# Side-chain replacements in a minibinder against a Streptomyces acyl carrier protein

The target was an acyl carrier protein from Streptomyces, possibly one domain of a larger protein. Its site comprised short helical stretches and adjoining loops, faced by helices 3 and 4 of a 73-residue minibinder.

Target sequence: MEELRLLPEHERRELVETLVVEEFRSALFMTPQDEFPLDTGFLDMGLTSLRLSEVKLSLEKKLECEISTAALFGHPTAGQLIDHLCA

Starting binder: SRKRRKIEAVKRAMLKEDPSLEDVVDEVEEKLEAEPSDSTDDFLLIILDVLDEQPGVNNQAIMQPVARALQAV

A model of the two together, with the target as the first chain:
Amino acid sequence: MEELRLLPEHERRELVETLVVEEFRSALFMTPQDEFPLDTGFLDMGLTSLRLSEVKLSLEKKLECEISTAALFGHPTAGQLIDHLCA
Amino acid sequence: SRKRRKIEAVKRAMLKEDPSLEDVVDEVEEKLEAEPSDSTDDFLLIILDVLDEQPGVNNQAIMQPVARALQAV
Repeated sequence: MEELRLLPEHERRELVETLVVEEFRSALFMTPQDEFPLDTGFLDMGLTSLRLSEVKLSLEKKLECEISTAALFGHPTAGQLIDHLCA
Repeated sequence: SRKRRKIEAVKRAMLKEDPSLEDVVDEVEEKLEAEPSDSTDDFLLIILDVLDEQPGVNNQAIMQPVARALQAV
């Protein structure tokens, strides 16, 4: 997050959105033709506990911040999670 | 104990959301009691593991209030 905080707010949000969407697409085995819904719950899209923990760890590494499992369930859509991470 | 309070909060939250989950709640309680850690994150992953095995359960509707209940403990 330190490197990201050097960016203007809109550029930081765009980067966070790209990373979040890419990690969840990979964990859900989505094809390039699948549109990713920002407002559908992760669990409603079929994310398992194993894949959820993998996404959490990958995002924590790439964003250099802590993301608790409780935060994922409290912000259970990609849009909500992105808003949380950029706040 | 804090671990017991967390387990009871989970049971209460799950049954409030779906009263038909009594057998599932019993399995969750058993697995949480066996878990050495009392961390909220470990509990949440165990609970989701159990729910993933249950047909017809709306995991999203269960896990959000469960997470909120655990954070309040």

All structures and binding effects described here were computed, and none was measured. Each trial was compared with the reference, meaning the best design up to that point, initially the starting binder. Target residues are labelled as such, and all others belong to the binder.

## Trial 1: L44I/D49Q

L44I/D49Q made a far poorer predicted binder, with no reliable pose. In helix 3 of the reference, Leu44 lay against target Thr69, Ala70 and Phe73, while Asp49 hydrogen-bonded to target Ser49. Isoleucine branches nearer the backbone, and glutamine is longer and uncharged. Either could have disturbed the fit.

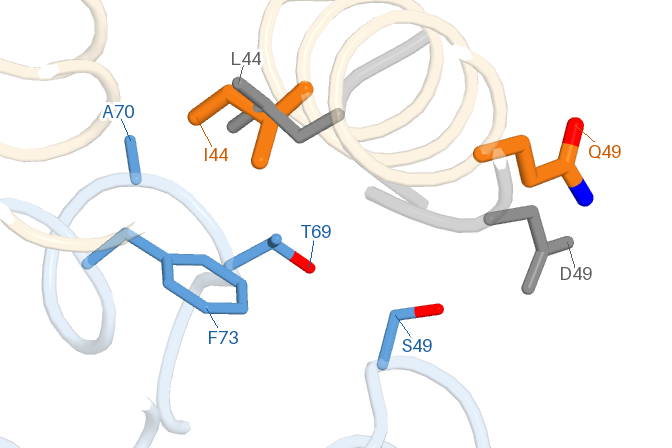
L44I/D49Q near target Ser49, Thr69, Ala70 and Phe73, with old side chains gray, new ones orange and target residues blue. In every panel, a dashed line is a polar contact in that particular model; the text goes by what most predictions agree on, which may be fewer bonds.

## Trial 2: D41I/M63A/Q64L

Predicted affinity fell sharply with D41I/M63A/Q64L, and the binder's placement became uncertain. Asp41, in helix 3, had hydrogen-bonded to the backbone of target Thr69 and Ala70, which an isoleucine side chain cannot do. In helix 4, Met63 had covered target Leu43 and Phe73, probably beyond alanine's reach, whereas Gln64 had only grazed the surface.

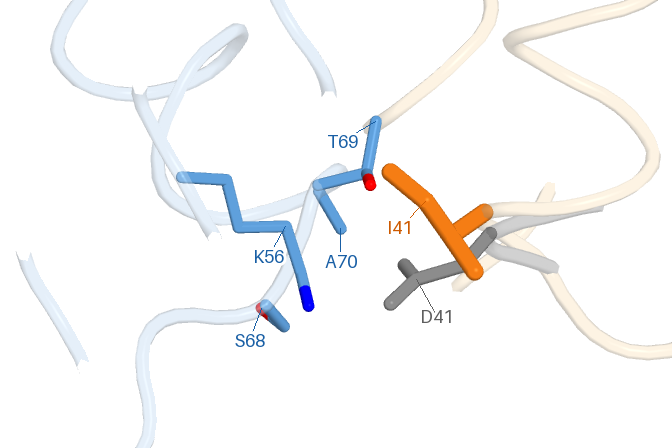
D41I laid onto the reference pose, near target Ser68, Thr69 and Ala70.

## Trial 3: L44K

L44K alone was predicted to weaken binding greatly, leaving no trustworthy pose. Leucine had supplied a compact nonpolar surface to target Thr69, Ala70 and Phe73. Lysine probably brought a charge into a patch that offered nothing to compensate it.

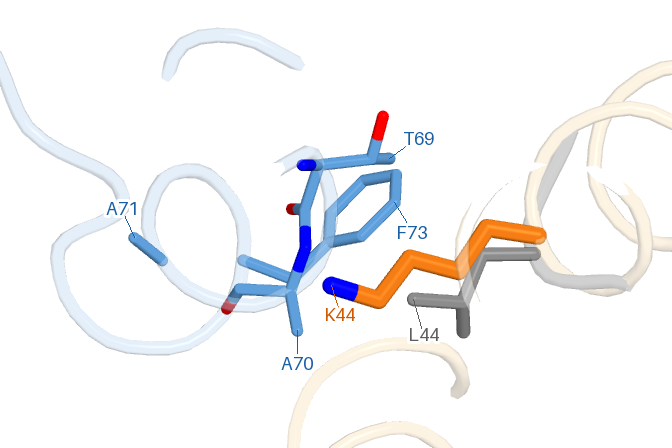
L44K laid onto the reference pose, near target Thr69, Ala70 and Phe73.

## Trial 4: N59K/Q64A

With N59K/Q64A, the modelled interface improved. Lys59, in helix 4, rested on target Leu43 as asparagine had. Gln64 had brushed target Phe73, Gly74 and Pro76, while alanine brushed only Phe73. The backbone of Leu45 also gained a hydrogen bond to target Ser49. Trimming a marginal side chain may have let the helices settle, but the two effects were not separated. Both replacements entered the reference.

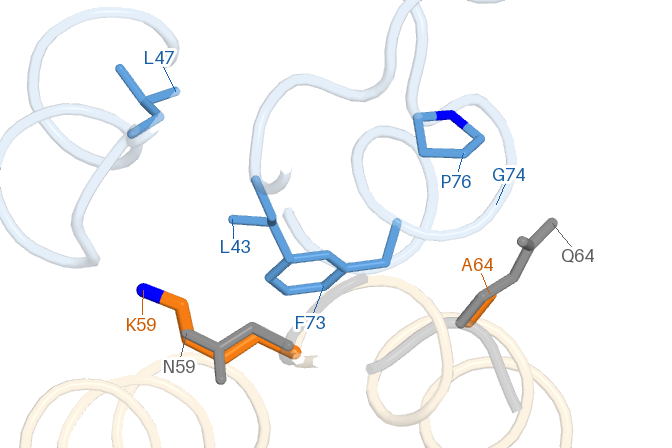
N59K/Q64A near target Leu43, Phe73, Gly74 and Pro76.

## Trial 5: L45F/L48F

L45F/L48F was expected to hurt binding. In helix 3, Phe45 kept leucine's contact with target Thr69 and spread onto target Ser49 and Ser53, but lacked the backbone hydrogen bond. Phe48 added target Thr48 and Leu52 to the existing contacts with target Leu43, Ser49 and Phe73. Asp49 regained a hydrogen bond to target Ser49, while Lys59 left target Leu43. The broader packing did not explain the decline, and the pair was not kept.

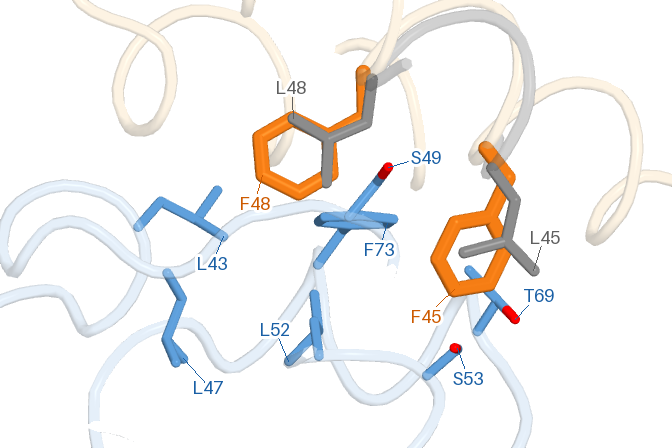
L45F/L48F near target Leu43, Ser49, Leu52, Ser53, Thr69 and Phe73.

## Trial 6: L44Y/D52S

The modelled interface deteriorated severely with L44Y/D52S, and no dependable pose emerged. Tyrosine may have been too bulky for the place of Leu44 beside target Thr69, Ala70 and Phe73. Further along helix 3, Asp52 had touched target Thr48 and hydrogen-bonded to the backbone of target Ser49, a span that serine might not bridge.

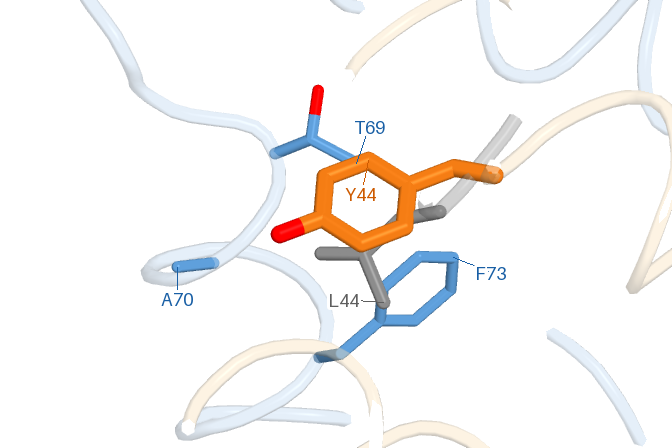
L44Y near target Thr69, Ala70 and Phe73.

## Trial 7: D49L/Q60L

D49L/Q60L was a much poorer predicted binder that could not be placed with confidence. Asp49 made little contact in this reference. Gln60, in helix 4, lay along a target loop, hydrogen-bonding to target Asp44 and the backbone of target Phe42. Leucine cannot form those side-chain bonds, a plausible but unisolated cause.

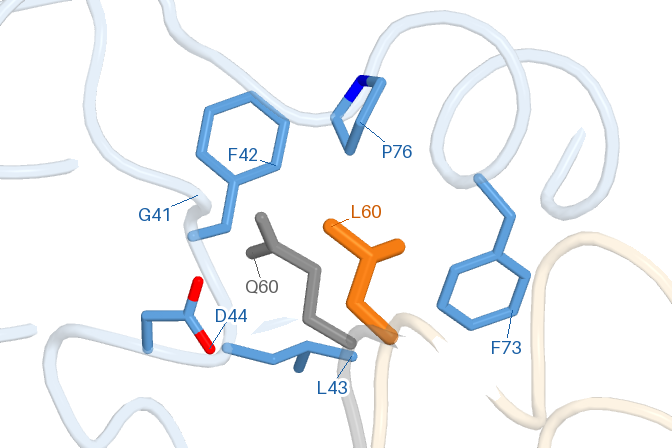
Q60L near target Gly41, Phe42, Leu43, Asp44 and Pro76.

## Trial 8: L48N/D52Q

Predicted affinity fell with L48N/D52Q, and the pose was uncertain. Leu48 had packed against target Leu43, Ser49 and Phe73, a largely hydrophobic surface probably ill suited to asparagine. Glutamine also lengthened the side chain that had bonded to the backbone of target Ser49, so either replacement could have contributed.

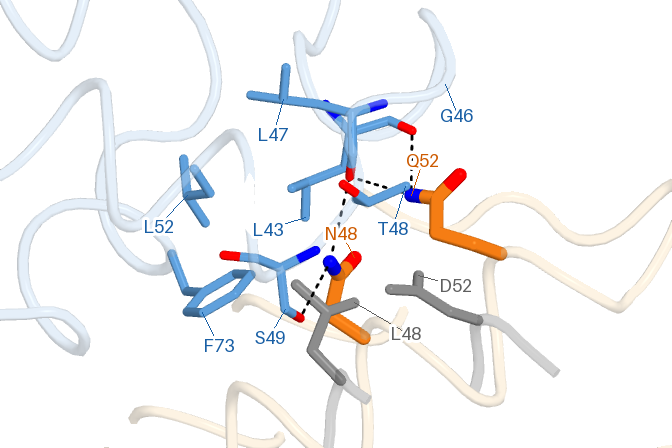
L48N/D52Q near target Leu43, Thr48, Ser49 and Phe73.

## Trial 9: L45F/L48F/D52N

L45F/L48F/D52N was predicted to strengthen binding greatly. Phe45 extended from target Thr69 to target Ser49, Ser53 and Phe73, and Phe48 added target Leu52 to leucine's contacts. Asn52 hydrogen-bonded to the backbone of target Leu47 instead of target Ser49. Elsewhere, Asp41 traded its bonds to the target backbone for one to the side chain of target Thr69, Asp49 bonded to target Ser49, and the Lys59 backbone bonded to target Asp44.

Only D52N distinguished this variant from that of trial 5, so it made the difference when both phenylalanines were present. Unlike aspartate, asparagine is neutral and can donate a hydrogen bond, which may have allowed a better seating of the rings. All three replacements were carried forward.

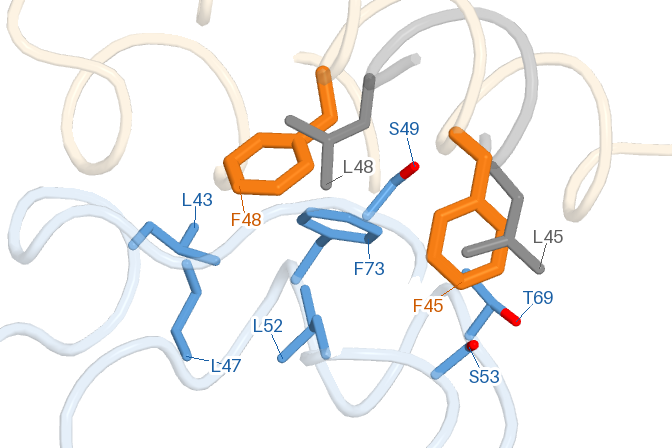
L45F and L48F near target Leu43, Leu47, Ser49, Leu52, Ser53 and Phe73.

## Trial 10: D41L/D49Y/N58Y

With D41L/D49Y/N58Y, predicted affinity fell steeply. The binder shifted, and Leu41 lay on target Ser53, Thr69 and Phe73 without aspartate's hydrogen bond. Tyr49 lost the bond to target Ser49, and Tyr58, in a loop, found no stable partner. Although Asp42 now bonded to target Ser49, Leu44 left target Thr69 and Ala70. The two replaced aspartates may have helped hold helix 3 in register.

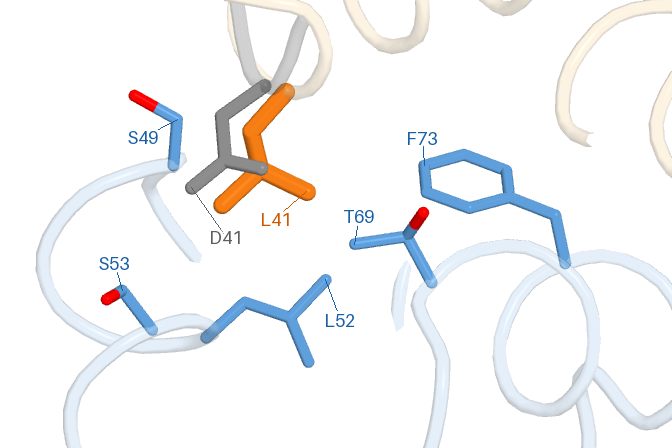
D41L near target Ser53, Thr69 and Phe73, with the reference binder laid onto the new pose.

## Trial 11: K59H/Q60F

K59H/Q60F caused the modelled interface to deteriorate markedly. His59 still touched target Leu43, but exchanged lysine's salt bridge with target Asp44 for a hydrogen bond. Phe60 retained the contact with target Pro76 and lost the backbone hydrogen bond to target Asp44. A large ring may have fitted poorly against this polar loop.

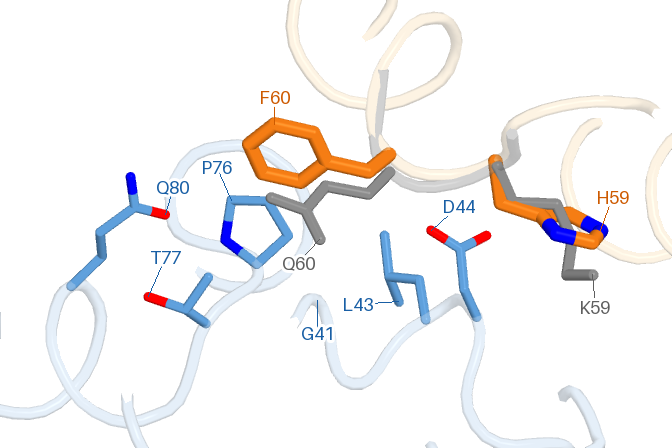
K59H/Q60F near target Leu43, Asp44 and Pro76.

## Trial 12: M63E/A67I

M63E/A67I was expected to hurt binding badly, and it yielded no credible pose. Glutamate put a charge where Met63 had covered hydrophobic target Leu43 and Phe73. One helical turn away, isoleucine added bulk where Ala67 had sat against target Ala70. Charge burial and crowding were both plausible causes.

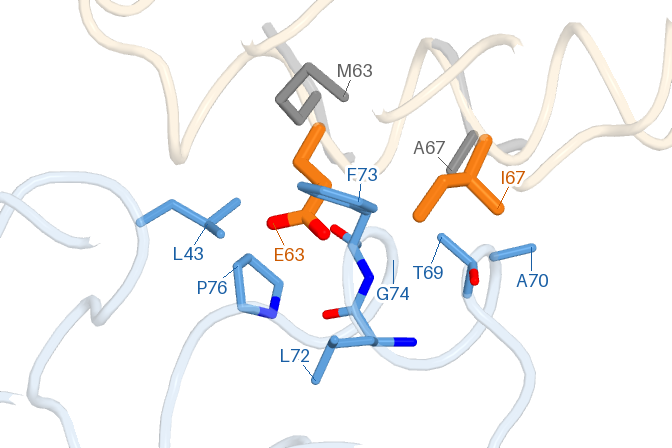
M63E/A67I laid onto the reference pose, near target Leu43, Ala70 and Phe73.

## Trial 13: Q60S

Predicted affinity rose substantially with Q60S. Serine kept the contact with target Pro76 and the backbone hydrogen bond to target Asp44. It added packing on target Gly41 and hydrogen bonds to the side chain of target Asp44 and the backbone of target Leu43. Ala64 reached target Gly74, although Lys59 lost its salt bridge. The short hydroxyl side chain apparently let helix 4 nestle against the loop, and the variant became the reference.

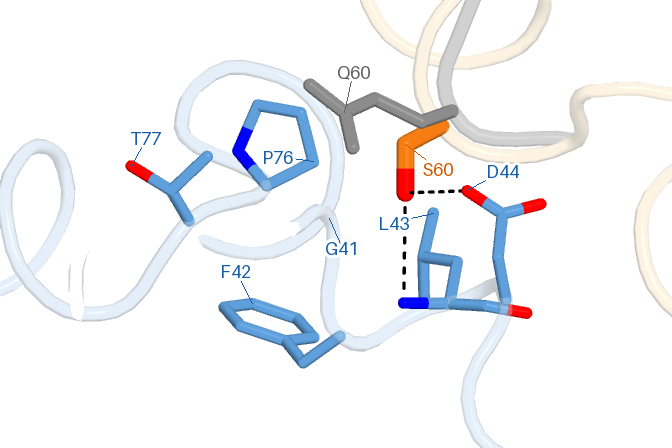
Q60S near target Gly41, Leu43, Asp44 and Pro76.

## Trial 14: F45E/V57I/N58E

F45E/V57I/N58E gave a poorer predicted binder. Phe45 had spanned target Ser49, Ser53, Thr69 and Phe73, whereas glutamate only skimmed target Thr69. Asp41 also lost its hydrogen bond. Positions 57 and 58 remained at the fringe of target Asp44, so lost aromatic packing was the likeliest explanation.

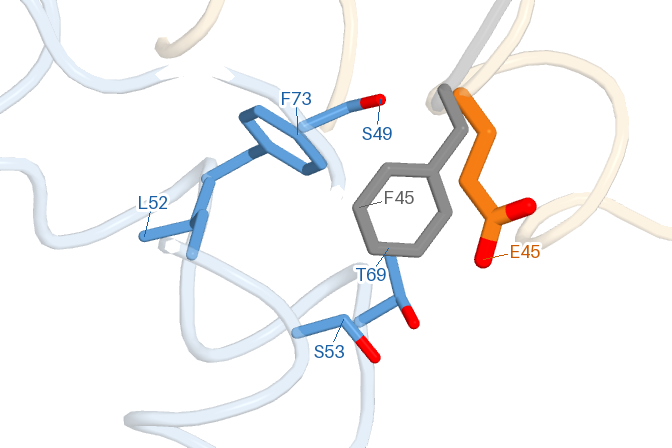
F45E near target Ser49, Ser53, Thr69 and Phe73.

## Trial 15: D49Y/K59R/A64T

D49Y/K59R/A64T was predicted to weaken binding considerably. Tyr49 touched target Ser49 without hydrogen-bonding to it, and Arg59 lost lysine's packing on target Asp44. Thr64 gained a bond to the backbone of target Phe73 but left target Pro76. Ser60 lost its contact with target Gly41 and its bond to the backbone of target Leu43, suggesting that the larger neighbours had nudged it out of place.

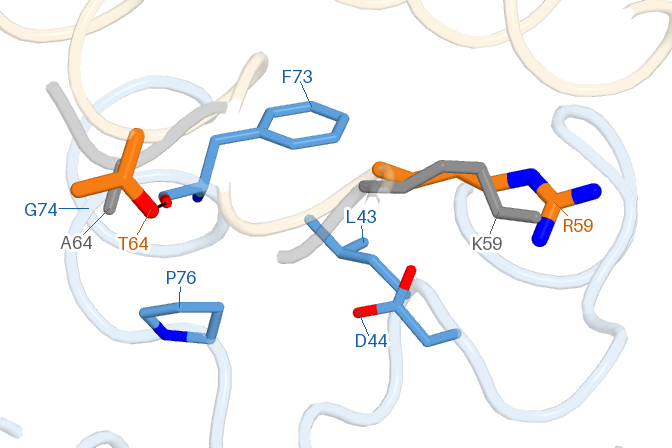
K59R and A64T near target Leu43, Asp44, Phe73, Gly74 and Pro76.

## Trial 16: D41E/L44A

The modelled interface deteriorated with D41E/L44A. The longer Glu41 left target Thr69 for a salt bridge with target Lys56, and Ala44 retained only target Phe73 among leucine's partners. Thr40 moved onto target Thr69, but Phe45 left it, and Ser60 lost part of its hold on the loop. The new charge pair apparently did not offset these losses.

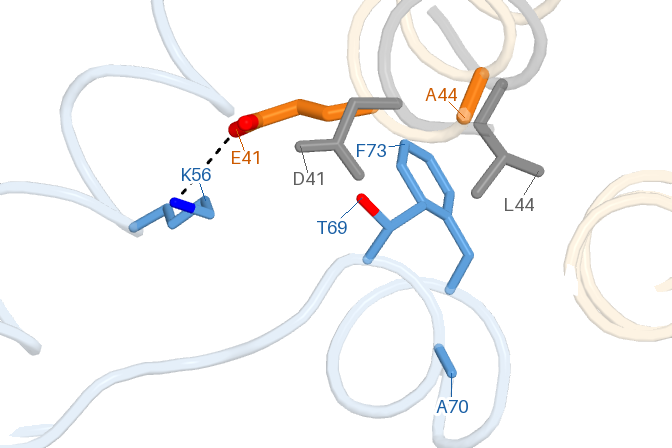
D41E/L44A near target Lys56, Thr69, Ala70 and Phe73.

## Trial 17: F45L/S60R

F45L/S60R lowered predicted affinity by a wide margin. Leu45 kept most of the ring's contacts but missed target Ser53. Arg60 formed a salt bridge with target Asp44 in place of serine's hydrogen bonds, while Ala64 came away from target Gly74 and Pro76. Arginine's bulk may have propped helix 4 off the surface, though its effect was not isolated.

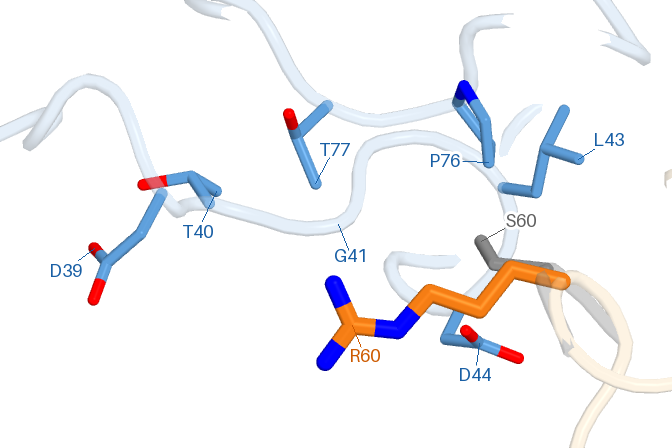
S60R near target Gly41, Leu43, Asp44 and Pro76.

## Trial 18: F45G/N58D

A far poorer predicted binder resulted from F45G/N58D. Glycine, which also tends to destabilize helices, kept none of the Phe45 contacts, and Asp41 lost its bond to target Thr69. Asp58 placed a negative charge close to target Asp44, probably adding repulsion to the lost packing.

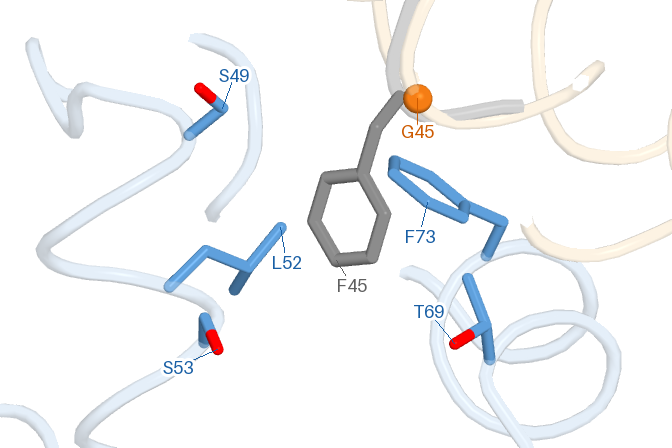
F45G near target Ser49, Ser53, Thr69 and Phe73.

## Trial 19: F48M/D49E/S60H

F48M/D49E/S60H was expected to hurt binding greatly. Met48 kept all the ring's partners and added target Leu47, while Glu49 bonded to both the side chain and backbone of target Ser49. His60 still bonded to target Asp44, but lost target Gly41 and the hydrogen bonds involving backbone atoms. Ala64 also left target Gly74. These losses pointed to position 60, without excluding the other replacements.

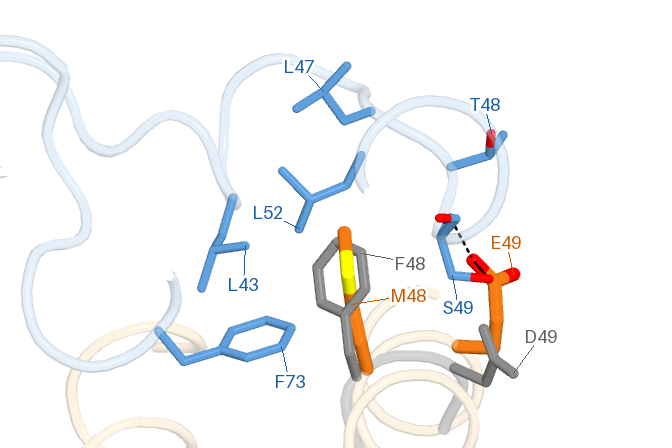
F48M and D49E near target Leu43, Leu47, Ser49, Leu52 and Phe73.

## The best design and what the predictions favor

The best design came from trial 13 and carried L45F/L48F/D52N/N59K/Q60S/Q64A. It was a far better predicted binder than the start, with a confidently modelled interface.

Final binder: SRKRRKIEAVKRAMLKEDPSLEDVVDEVEEKLEAEPSDSTDDFLFIIFDVLNEQPGVNKSAIMAPVARALQAV

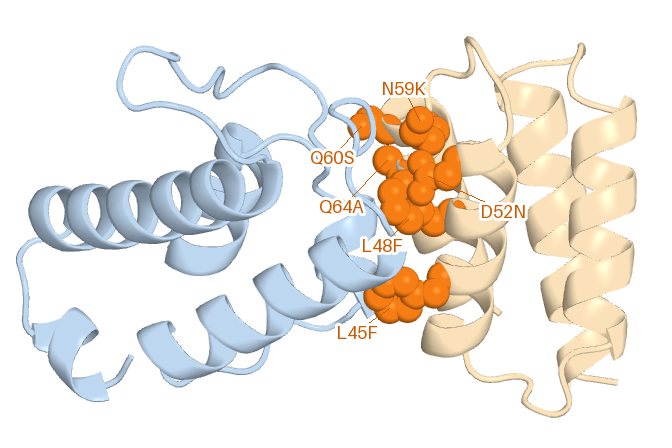
The final complex, with the target pale blue, the binder pale orange and side chains that differ from the start as orange spheres.

The predictions favored a hydrophobic core against target Leu43, Leu52, Thr69 and Phe73, built from Leu44, Phe45, Phe48 and Met63. The two phenylalanines helped only when accompanied by Asn52, which bonded to the backbone of target Leu47. At the rim, Asp41 and Asp49 supplied hydrogen bonds to target Thr69 and Ser49. Along helix 4, the favored arrangement was Lys59 on target Leu43 and Asp44, a small polar Ser60 bonded into that loop, and alanines at 64 and 67.

The predictions disfavored charge in the core, lysine at 44 most directly, and the loss of a large nonpolar side chain at 45. Variants with hydrophobic residues at 41 or 49, bulky residues at 60, or an acid at 58 near target Asp44 also fared poorly, although each carried other replacements. New salt bridges and broader packing did not by themselves ensure a better predicted binder.